Engineer: The target is an ABM domain-containing protein from an Actinomycetes bacterium. The site is mostly helical, with a small contribution from strand residues, and the binder is a nanobody.

Target sequence: MSEPIVFISHHRVKPGKAEELKPLIAEIWSAMKTEKPRTLMNLAYVNEEGTEVAFMHAFADIEAMQLHWQGADERAQQAYEYIEPIRFEIYGAAGEQIVGGMRAEAAGGGATLTLWSEFVGGFLRLAPG

Starting nanobody: QVQLQESGGGLVQAGGSLRLSCAASGGTSSIYAMAWFRQAPGKAREFAAGITMLLGRTDYEDSVKGRFTISRDNAKNTMYLQMNSLKPEDTAVYYCAAATITRRIRLRDLEGYDYWGKGTQVTVSS

This is the structural model for those sequences.
């Protein structure tokens, strides 16, 4: 039985970039709603001071996560003018390719990757019955 | 096993351009980062440029920054190095490298790469 996969990332907002970042992210996230129909959660929040942004994603399985990652390089390159990664967190079994890829991304920029691999319990409500 | 094949080297005059290619085959889904290293005669092999395979983050040695551009085409499993404004000190054998061991990955560090091409000679004349 497949456990959901959650990916959370935290980025520092470059000085003076917060007001440009917000509409850029809103546009990209809006486009992904139709382009990524298997992504169950795709959220972005800026902290109170406007100095960090968090991205949150949820998937039913590895295949859905892999489909989400298609085009992620282009989206990341647009965003990296405005942000720098701080922390990546993977919850669940994302597979060697995604874990290895995110470890390389973290190492390349001085960010960290934390793996939360042991499921303890819970649920993800995918749709009302 | 990953196999790497470089191409695109050659002789060029100072100020000119070259584009290197590195085609990867065998086990390519386990490649997490790729890089170009270069070795001038009598010198140690040194990092020139690197790229992460998942999100495409790049890094460059200071002496090539602004002149070299690393890129990749994941559909073709090929990495490129566009080298502009070439100088005689860029003369070296250029090696393609791939990293498949996740806990050893450091983009600039030679020890993070476990597969290597045979190299391609770049010679920049005055």
């Amino acid at each position: 039985m497949s456990e959901p996969i959650v990916f959370i990332s935290h980025h520092r907002v470059k000085p003076g970039k917060a007001e440009e970042l917000k509409p850029l992210i809103a546009e990209i996230w809006s486009a992904m709603k139709t382009e990524k129909p298997r992504t169950l959660m795709n959220l972005a929040y800026v902290n109170e001071e406007g100095t960090e942004v968090a991205f949150m994603h949820a998937f039913a399985d590895i295949e859905a996560m892999q489909l989400h990652w298609q085009g992620a390089d282009e989206r990341a390159q647009q965003a990296y003018e405005y942000i720098e990664p701080i922390r990546f967190e993977i919850y669940g079994a994302a597979g060697e390719q995604i874990v290895g890829g995110m470890r390389a991304e973290a190492a390349g920029g001085g960010a960290t990757l934390t793996l939360w691999s042991e499921f303890v319990g819970g649920f993800l409500r995918l749709a009302p019955g | 096993q990953v196999q790497l094949q470089e191409s695109g080297g050659g002789l060029v005059q100072a100020g000119g351009s070259l584009r290197l290619s590195c085609a990867a085959s065998g086990g390519t889904s386990s490649i997490y980062a790729m890089a170009w290293f270069r070795q001038a005669p009598g010198k140690a092999r040194e990092f020139a440029a690197g790229i992460t395979m998942l999100l495409g983050r790049t890094d460059y040695e200071d002496s090539v920054k602004g002149r070299f551009t690393i890129s990749r085409d994941n559909a073709k499993n090929t990495m490129y190095l566009q080298m502009n404004s070439l100088k005689p000190e860029d003369t070296a054998v250029y090696y393609c490298a791939a990293a498949t061991i996740t806990r050893r990955i450091r983009l600039r560090d030679l020890e993070g790469y476990d597969y290597w091409g045979k190299g391609t000679q770049v010679t920049v004349s005055s």

Analyst: All structures and outcomes here are model predictions, with none measured by experiment. Numbering runs sequentially along each chain. At the start, the nanobody's CDR2 gathers T52, L54, L55 and R57 around target E105, while CDR1 and CDR3 lie along the target's helical stretch from Q97 to G108.

Engineer: What does the binder edit R57N do in CDR2?

Analyst: It is predicted to weaken binding greatly. Arginine rests against target Y80 and P85 and hydrogen-bonds to the backbone of target E105. Asparagine is probably too short to span them, though the mutant has no reliable pose to show this.

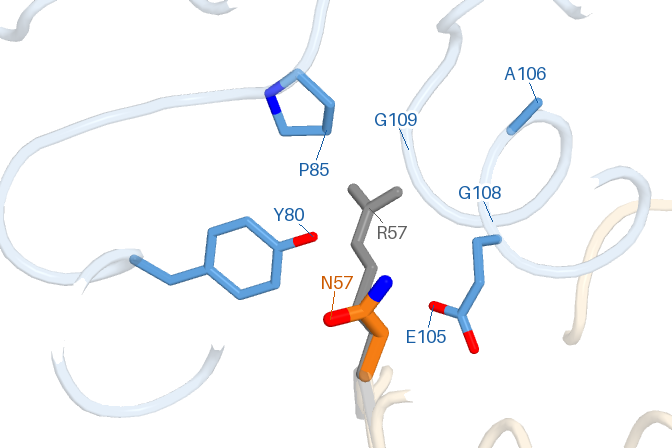
R57N laid onto the earlier pose, with the old side chain gray, the new one orange and target residues, including Y80, P85 and E105, blue. The close-ups each come from a single predicted structure, whose polar contacts are dashed; a bond that most other predictions lack is treated as absent in the text.

Engineer: And T102L, in CDR3?

Analyst: That mutant is expected to be a weaker binder. Threonine sits against target G100 and R103, where a larger, wholly nonpolar side chain may fit poorly. The leucine's own contacts are uncertain.

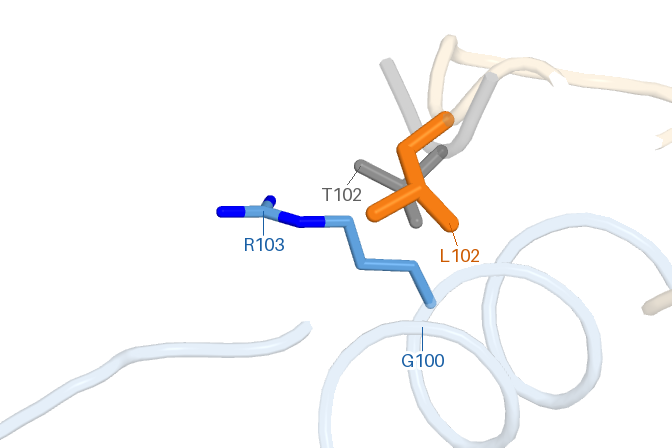
T102L beside target G100 and R103.

Engineer: How does R57K fare?

Analyst: Predicted binding is about the same. Lysine keeps the contact with target Y80 and trades those with P85 and E105 for a salt bridge to target E84. A long, positive side chain seems sufficient here, but the starting design remains the running best.

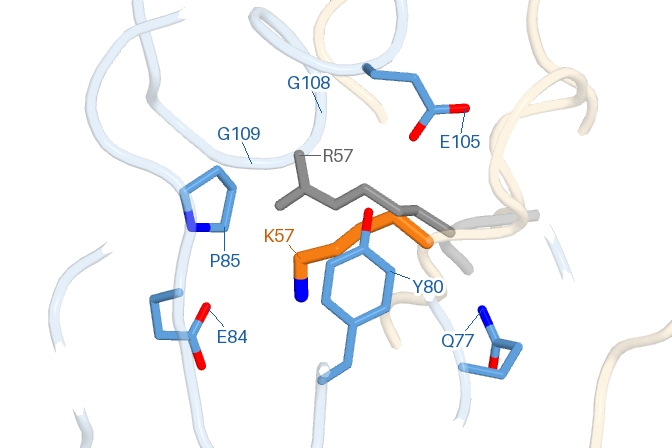
R57K with target Y80, E84, P85 and E105.

Engineer: What about L54D in CDR2?

Analyst: Binding is predicted to weaken sharply. Leucine nestles among target W69, G101, M102 and E105, and the mutant cannot be placed with confidence. Aspartate would bring a negative charge into a largely nonpolar patch beside a glutamate, which is probably costly.

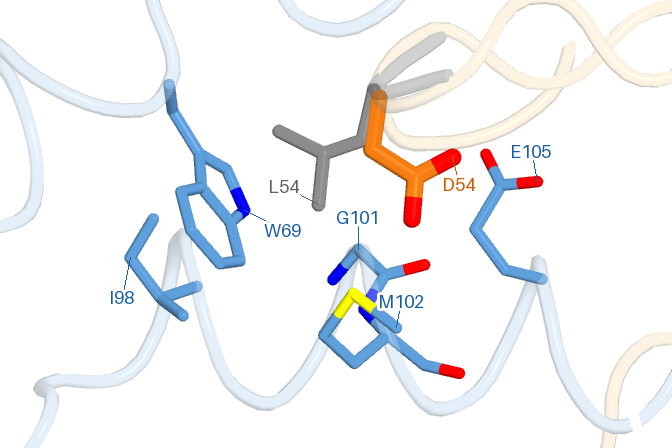
L54D laid onto the earlier pose, near target W69, G101, M102 and E105.

Engineer: What happens with R57L?

Analyst: A far weaker binder is expected. No dependable pose shows what replaces arginine's contacts with target Y80, P85 and E105. Since lysine is tolerated, hydrocarbon alone seems inadequate without the reach or the charge.

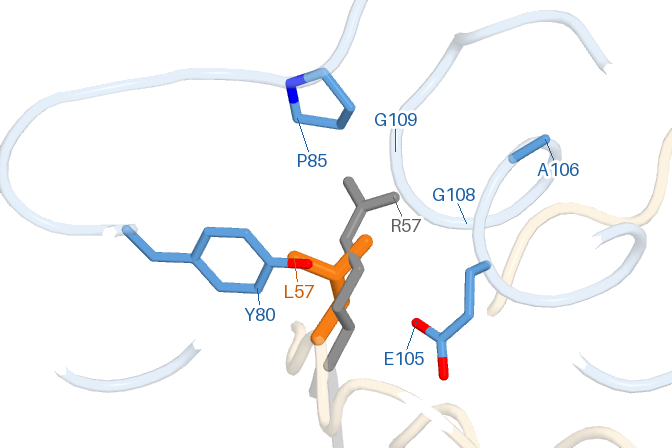
R57L near target Y80, P85 and E105.

Engineer: And L54F?

Analyst: It is predicted to weaken binding. Phenylalanine keeps target W69, G101 and E105, adds Q97, I98 and a backbone hydrogen bond to E105, and loses M102. Binder L55 also picks up target A76. Added contacts need not mean a better fit, and the rigid ring may match this patch less well than leucine does.

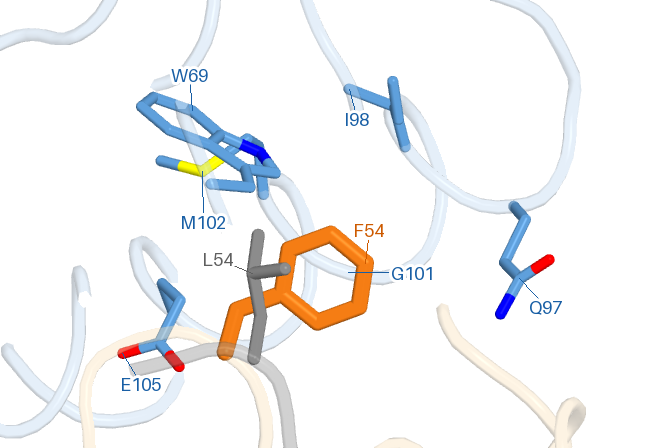
L54F among target W69, Q97, I98, G101, M102 and E105.

Engineer: In CDR1, what does Y32N do?

Analyst: This mutant is expected to bind more weakly. Tyrosine lies over target G100 and G101, which have no side chains and leave the helix backbone open to a flat ring. Asparagine probably covers that surface less well, although its placement is unresolved.

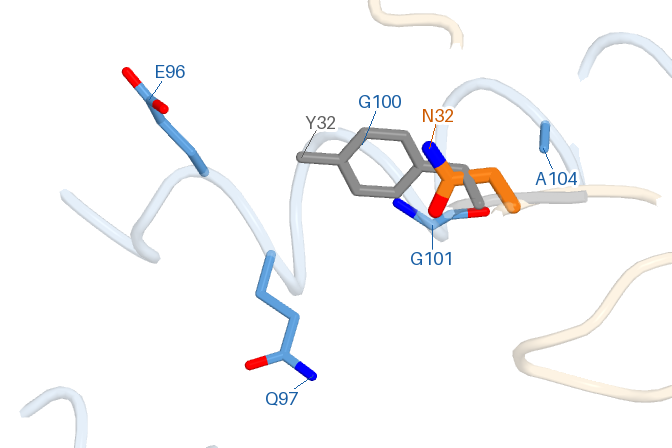
Y32N beside target Q97, G100 and G101.

Engineer: How about G56P in CDR2?

Analyst: The edit is predicted to weaken binding severely. Glycine only grazes target D73, Q77 and E105, so there is little contact to lose, yet the mutant has no trustworthy pose. Proline restricts the backbone and may distort the loop that holds binder L54, L55 and R57.

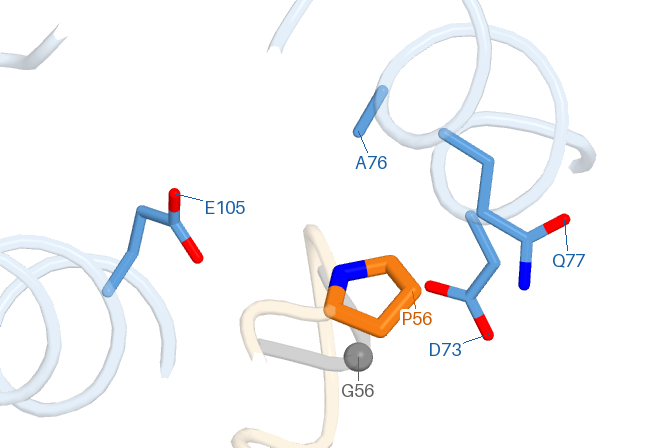
G56P near target D73, Q77 and E105.

Engineer: And Y32F?

Analyst: Expected binding is essentially unchanged, so the edit is not kept. Phenylalanine still covers target G100 and G101 and also meets Q97. That suggests the ring matters more than the hydroxyl.

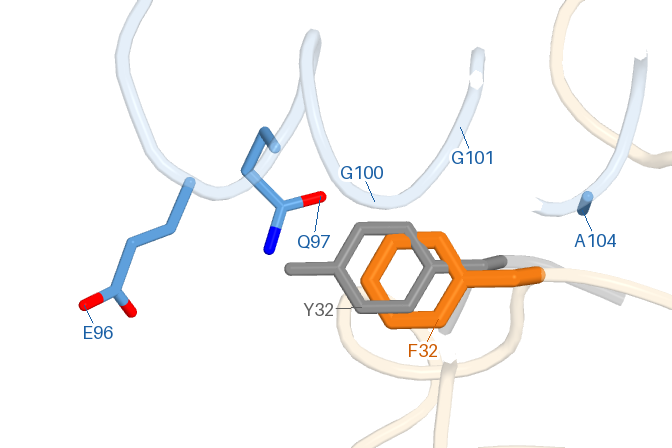
Y32F with target Q97, G100 and G101.

Engineer: What is the outcome for L54E?

Analyst: It is expected to be a much weaker binder. Leucine's fit against target W69, G101, M102 and E105 gives way to an uncertain pose. Glutamate is longer than aspartate and fares similarly, which points to charge as the likely problem.

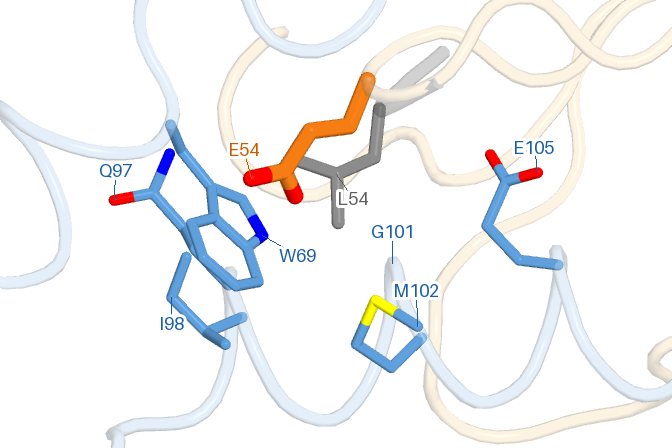
L54E laid onto the earlier pose, near target W69, G101, M102 and E105.

Engineer: What about G56R?

Analyst: It is predicted to strengthen binding. Where glycine hardly reached the target, arginine lies along target D73 and Q77, with a salt bridge to D73 and a backbone hydrogen bond to Q77. Binder L55 exchanges target M102 for A76, and binder R57 loses its hydrogen bond to the E105 backbone. The new charge pairing and packing plausibly outweigh those losses. G56R is carried forward in the running best.

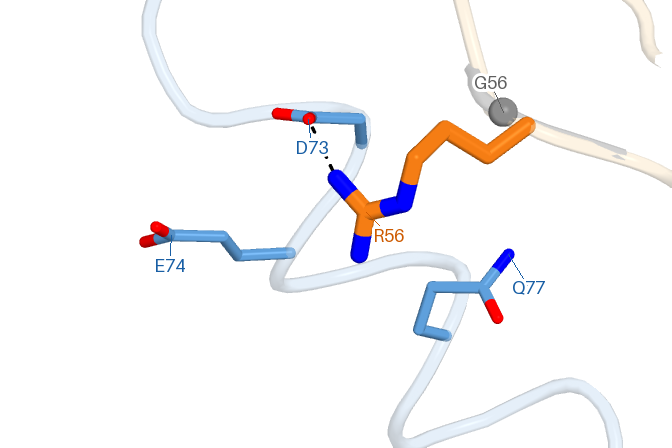
G56R beside target D73, E74 and Q77.

Engineer: On that background, what does Y32V do?

Analyst: Weaker binding is predicted. In the running best, tyrosine touches target Q97, G100 and G101 and hydrogen-bonds to the backbone of E96. Valine keeps the glycines and gains target A104, but gives up Q97 and that bond. Binder I101 gains target E96, while binder T102 loses G100. As with asparagine, the missing ring is a likely cause.

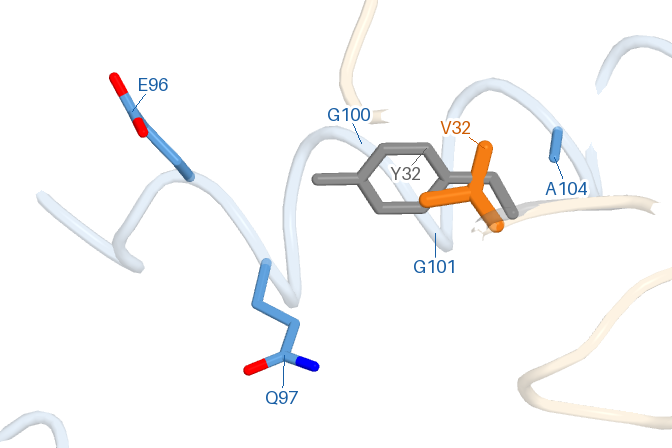
Y32V with target E96, Q97, G100, G101 and A104.

Engineer: And R57N, now with G56R present?

Analyst: The mutant is again expected to be a far weaker binder. Arginine presses against target Y80, P85 and E105, whereas asparagine only brushes Y80, E105 and nearby residues. The neighbouring arginine apparently cannot stand in for it.

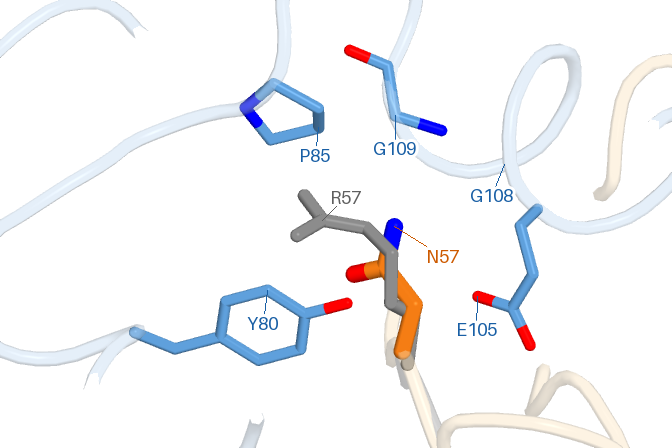
R57N near target Y80, P85, E105, G108 and G109.

Engineer: How does L55K fare in CDR2?

Analyst: It is predicted to weaken binding by a wide margin. Leucine contacts target A72, A76 and E105, with backbone hydrogen bonds to Q77 and E105. The mutant's pose is unsettled, but burying a charge beside those alanines is probably unfavorable, even with a glutamate nearby.

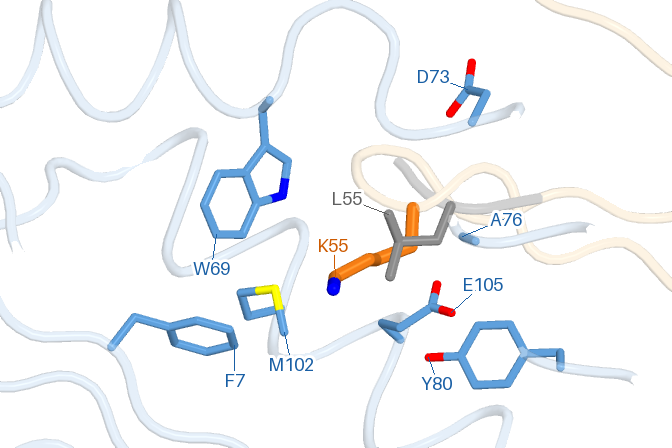
L55K among target W69, A76, Y80, M102 and E105.

Engineer: What does I105L do in CDR3?

Analyst: This mutant is expected to be a stronger binder, and it becomes the running best. Both side chains rest on target A104, so the contacts do not explain the gain. Moving the branch farther from the backbone may ease the fit.

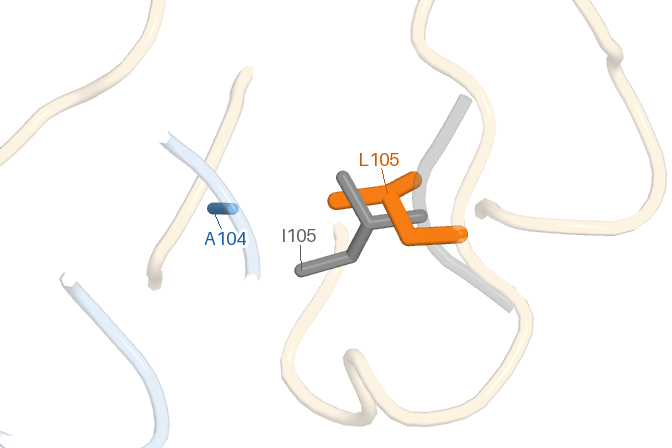
I105L beside target A104.

Engineer: What about R57P?

Analyst: Binding is predicted to weaken drastically. Arginine now lies against target Y80, P85 and G108, and no reliable arrangement emerges with proline. Like asparagine and leucine, it lacks both length and positive charge, and it may also strain the loop.

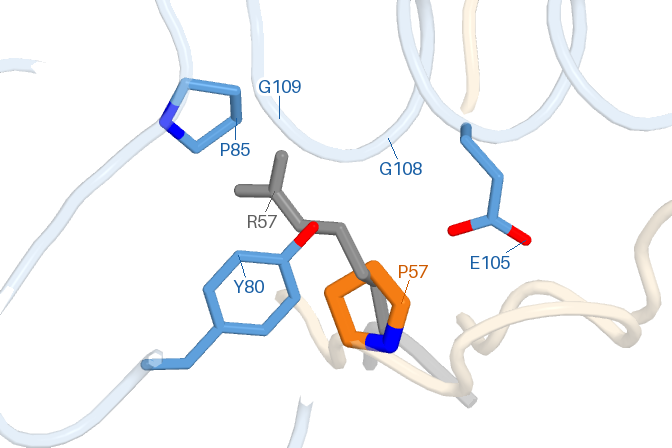
R57P near target Y80, P85 and G108.

Engineer: And L107F, in CDR3?

Analyst: The edit is predicted to strengthen binding and joins the running best. Leucine touches target G108, while phenylalanine covers both A107 and G108, small residues that plausibly welcome a broad ring. Elsewhere, binder L55 gains a backbone hydrogen bond to target Y80, binder R57 a salt bridge to target E105, and binder T102 a hydrogen bond to the backbone of target G100. Some of the benefit may therefore be indirect.

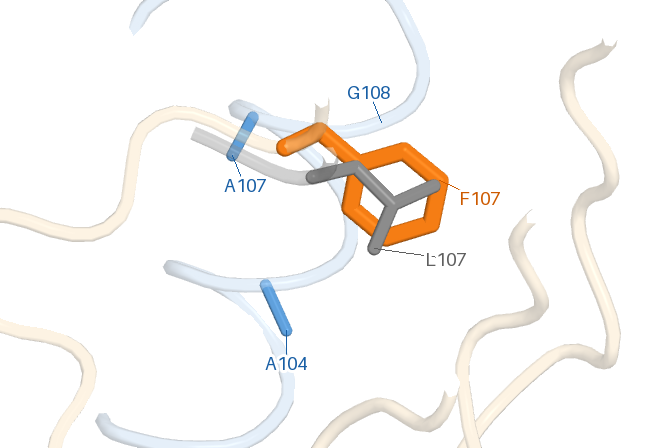
L107F with target A104, A107 and G108.

Engineer: What happens with L55F?

Analyst: Predicted binding stays about level, and the running best keeps leucine. Phenylalanine retains target A72, A76 and E105 and adds packing against Y80 and M102, though the backbone hydrogen bond to Y80 goes. Binder L54 gains a backbone hydrogen bond to target E105, but binder R57 loses target P85, G108 and its salt bridge to E105. The gains and losses seem to cancel.

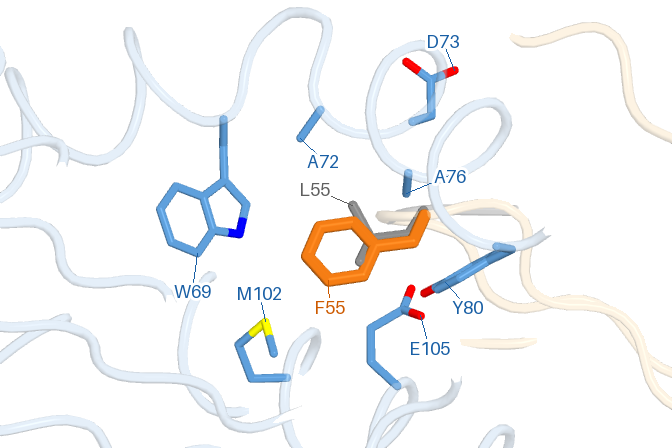
L55F among target A72, A76, Y80, M102 and E105.

Engineer: Which design is best overall?

Analyst: The one carrying G56R, I105L and L107F. It is expected to be a far stronger binder than the start, and its interface is predicted with confidence.

Final nanobody: QVQLQESGGGLVQAGGSLRLSCAASGGTSSIYAMAWFRQAPGKAREFAAGITMLLRRTDYEDSVKGRFTISRDNAKNTMYLQMNSLKPEDTAVYYCAAATITRRLRFRDLEGYDYWGKGTQVTVSS

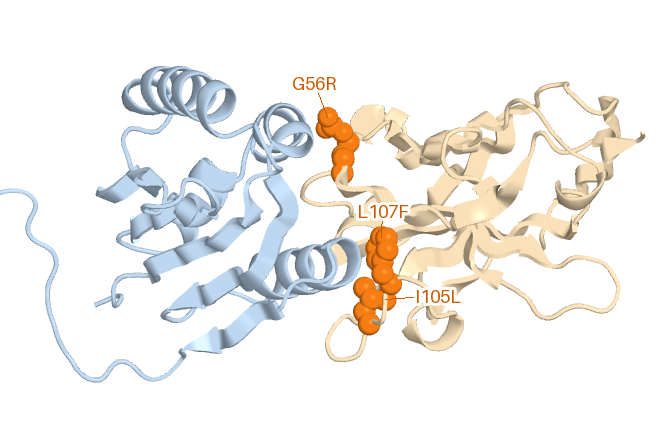
The final complex, with the target pale blue, the binder pale orange and the side chains changed by G56R, I105L and L107F as orange spheres.

Engineer: So what does this target want from a binder?

Analyst: The predictions favor a CDR2 with nonpolar side chains followed by positive ones, gathered around target E105, to which binder T52 hydrogen-bonds. Binder position 54 prefers leucine against target W69 and M102, and 55 takes leucine or phenylalanine against target A72 and A76. Arginine at 56 pairs with target D73, and 57 needs arginine or lysine reaching along target Y80.

Outside CDR2, they favor covering the target's glycines and alanines: an aromatic ring at binder 32 over target G100 and G101, leucine at binder 105 on target A104, and phenylalanine at binder 107 over target A107 and G108. Threonine is preferred to leucine at binder 102.

The largest predicted penalties come from acidic residues at binder 54, lysine at 55, proline at 56 or 57, and asparagine or leucine at 57. Phenylalanine at 54 and loss of the ring at 32 cost less, but are also best avoided.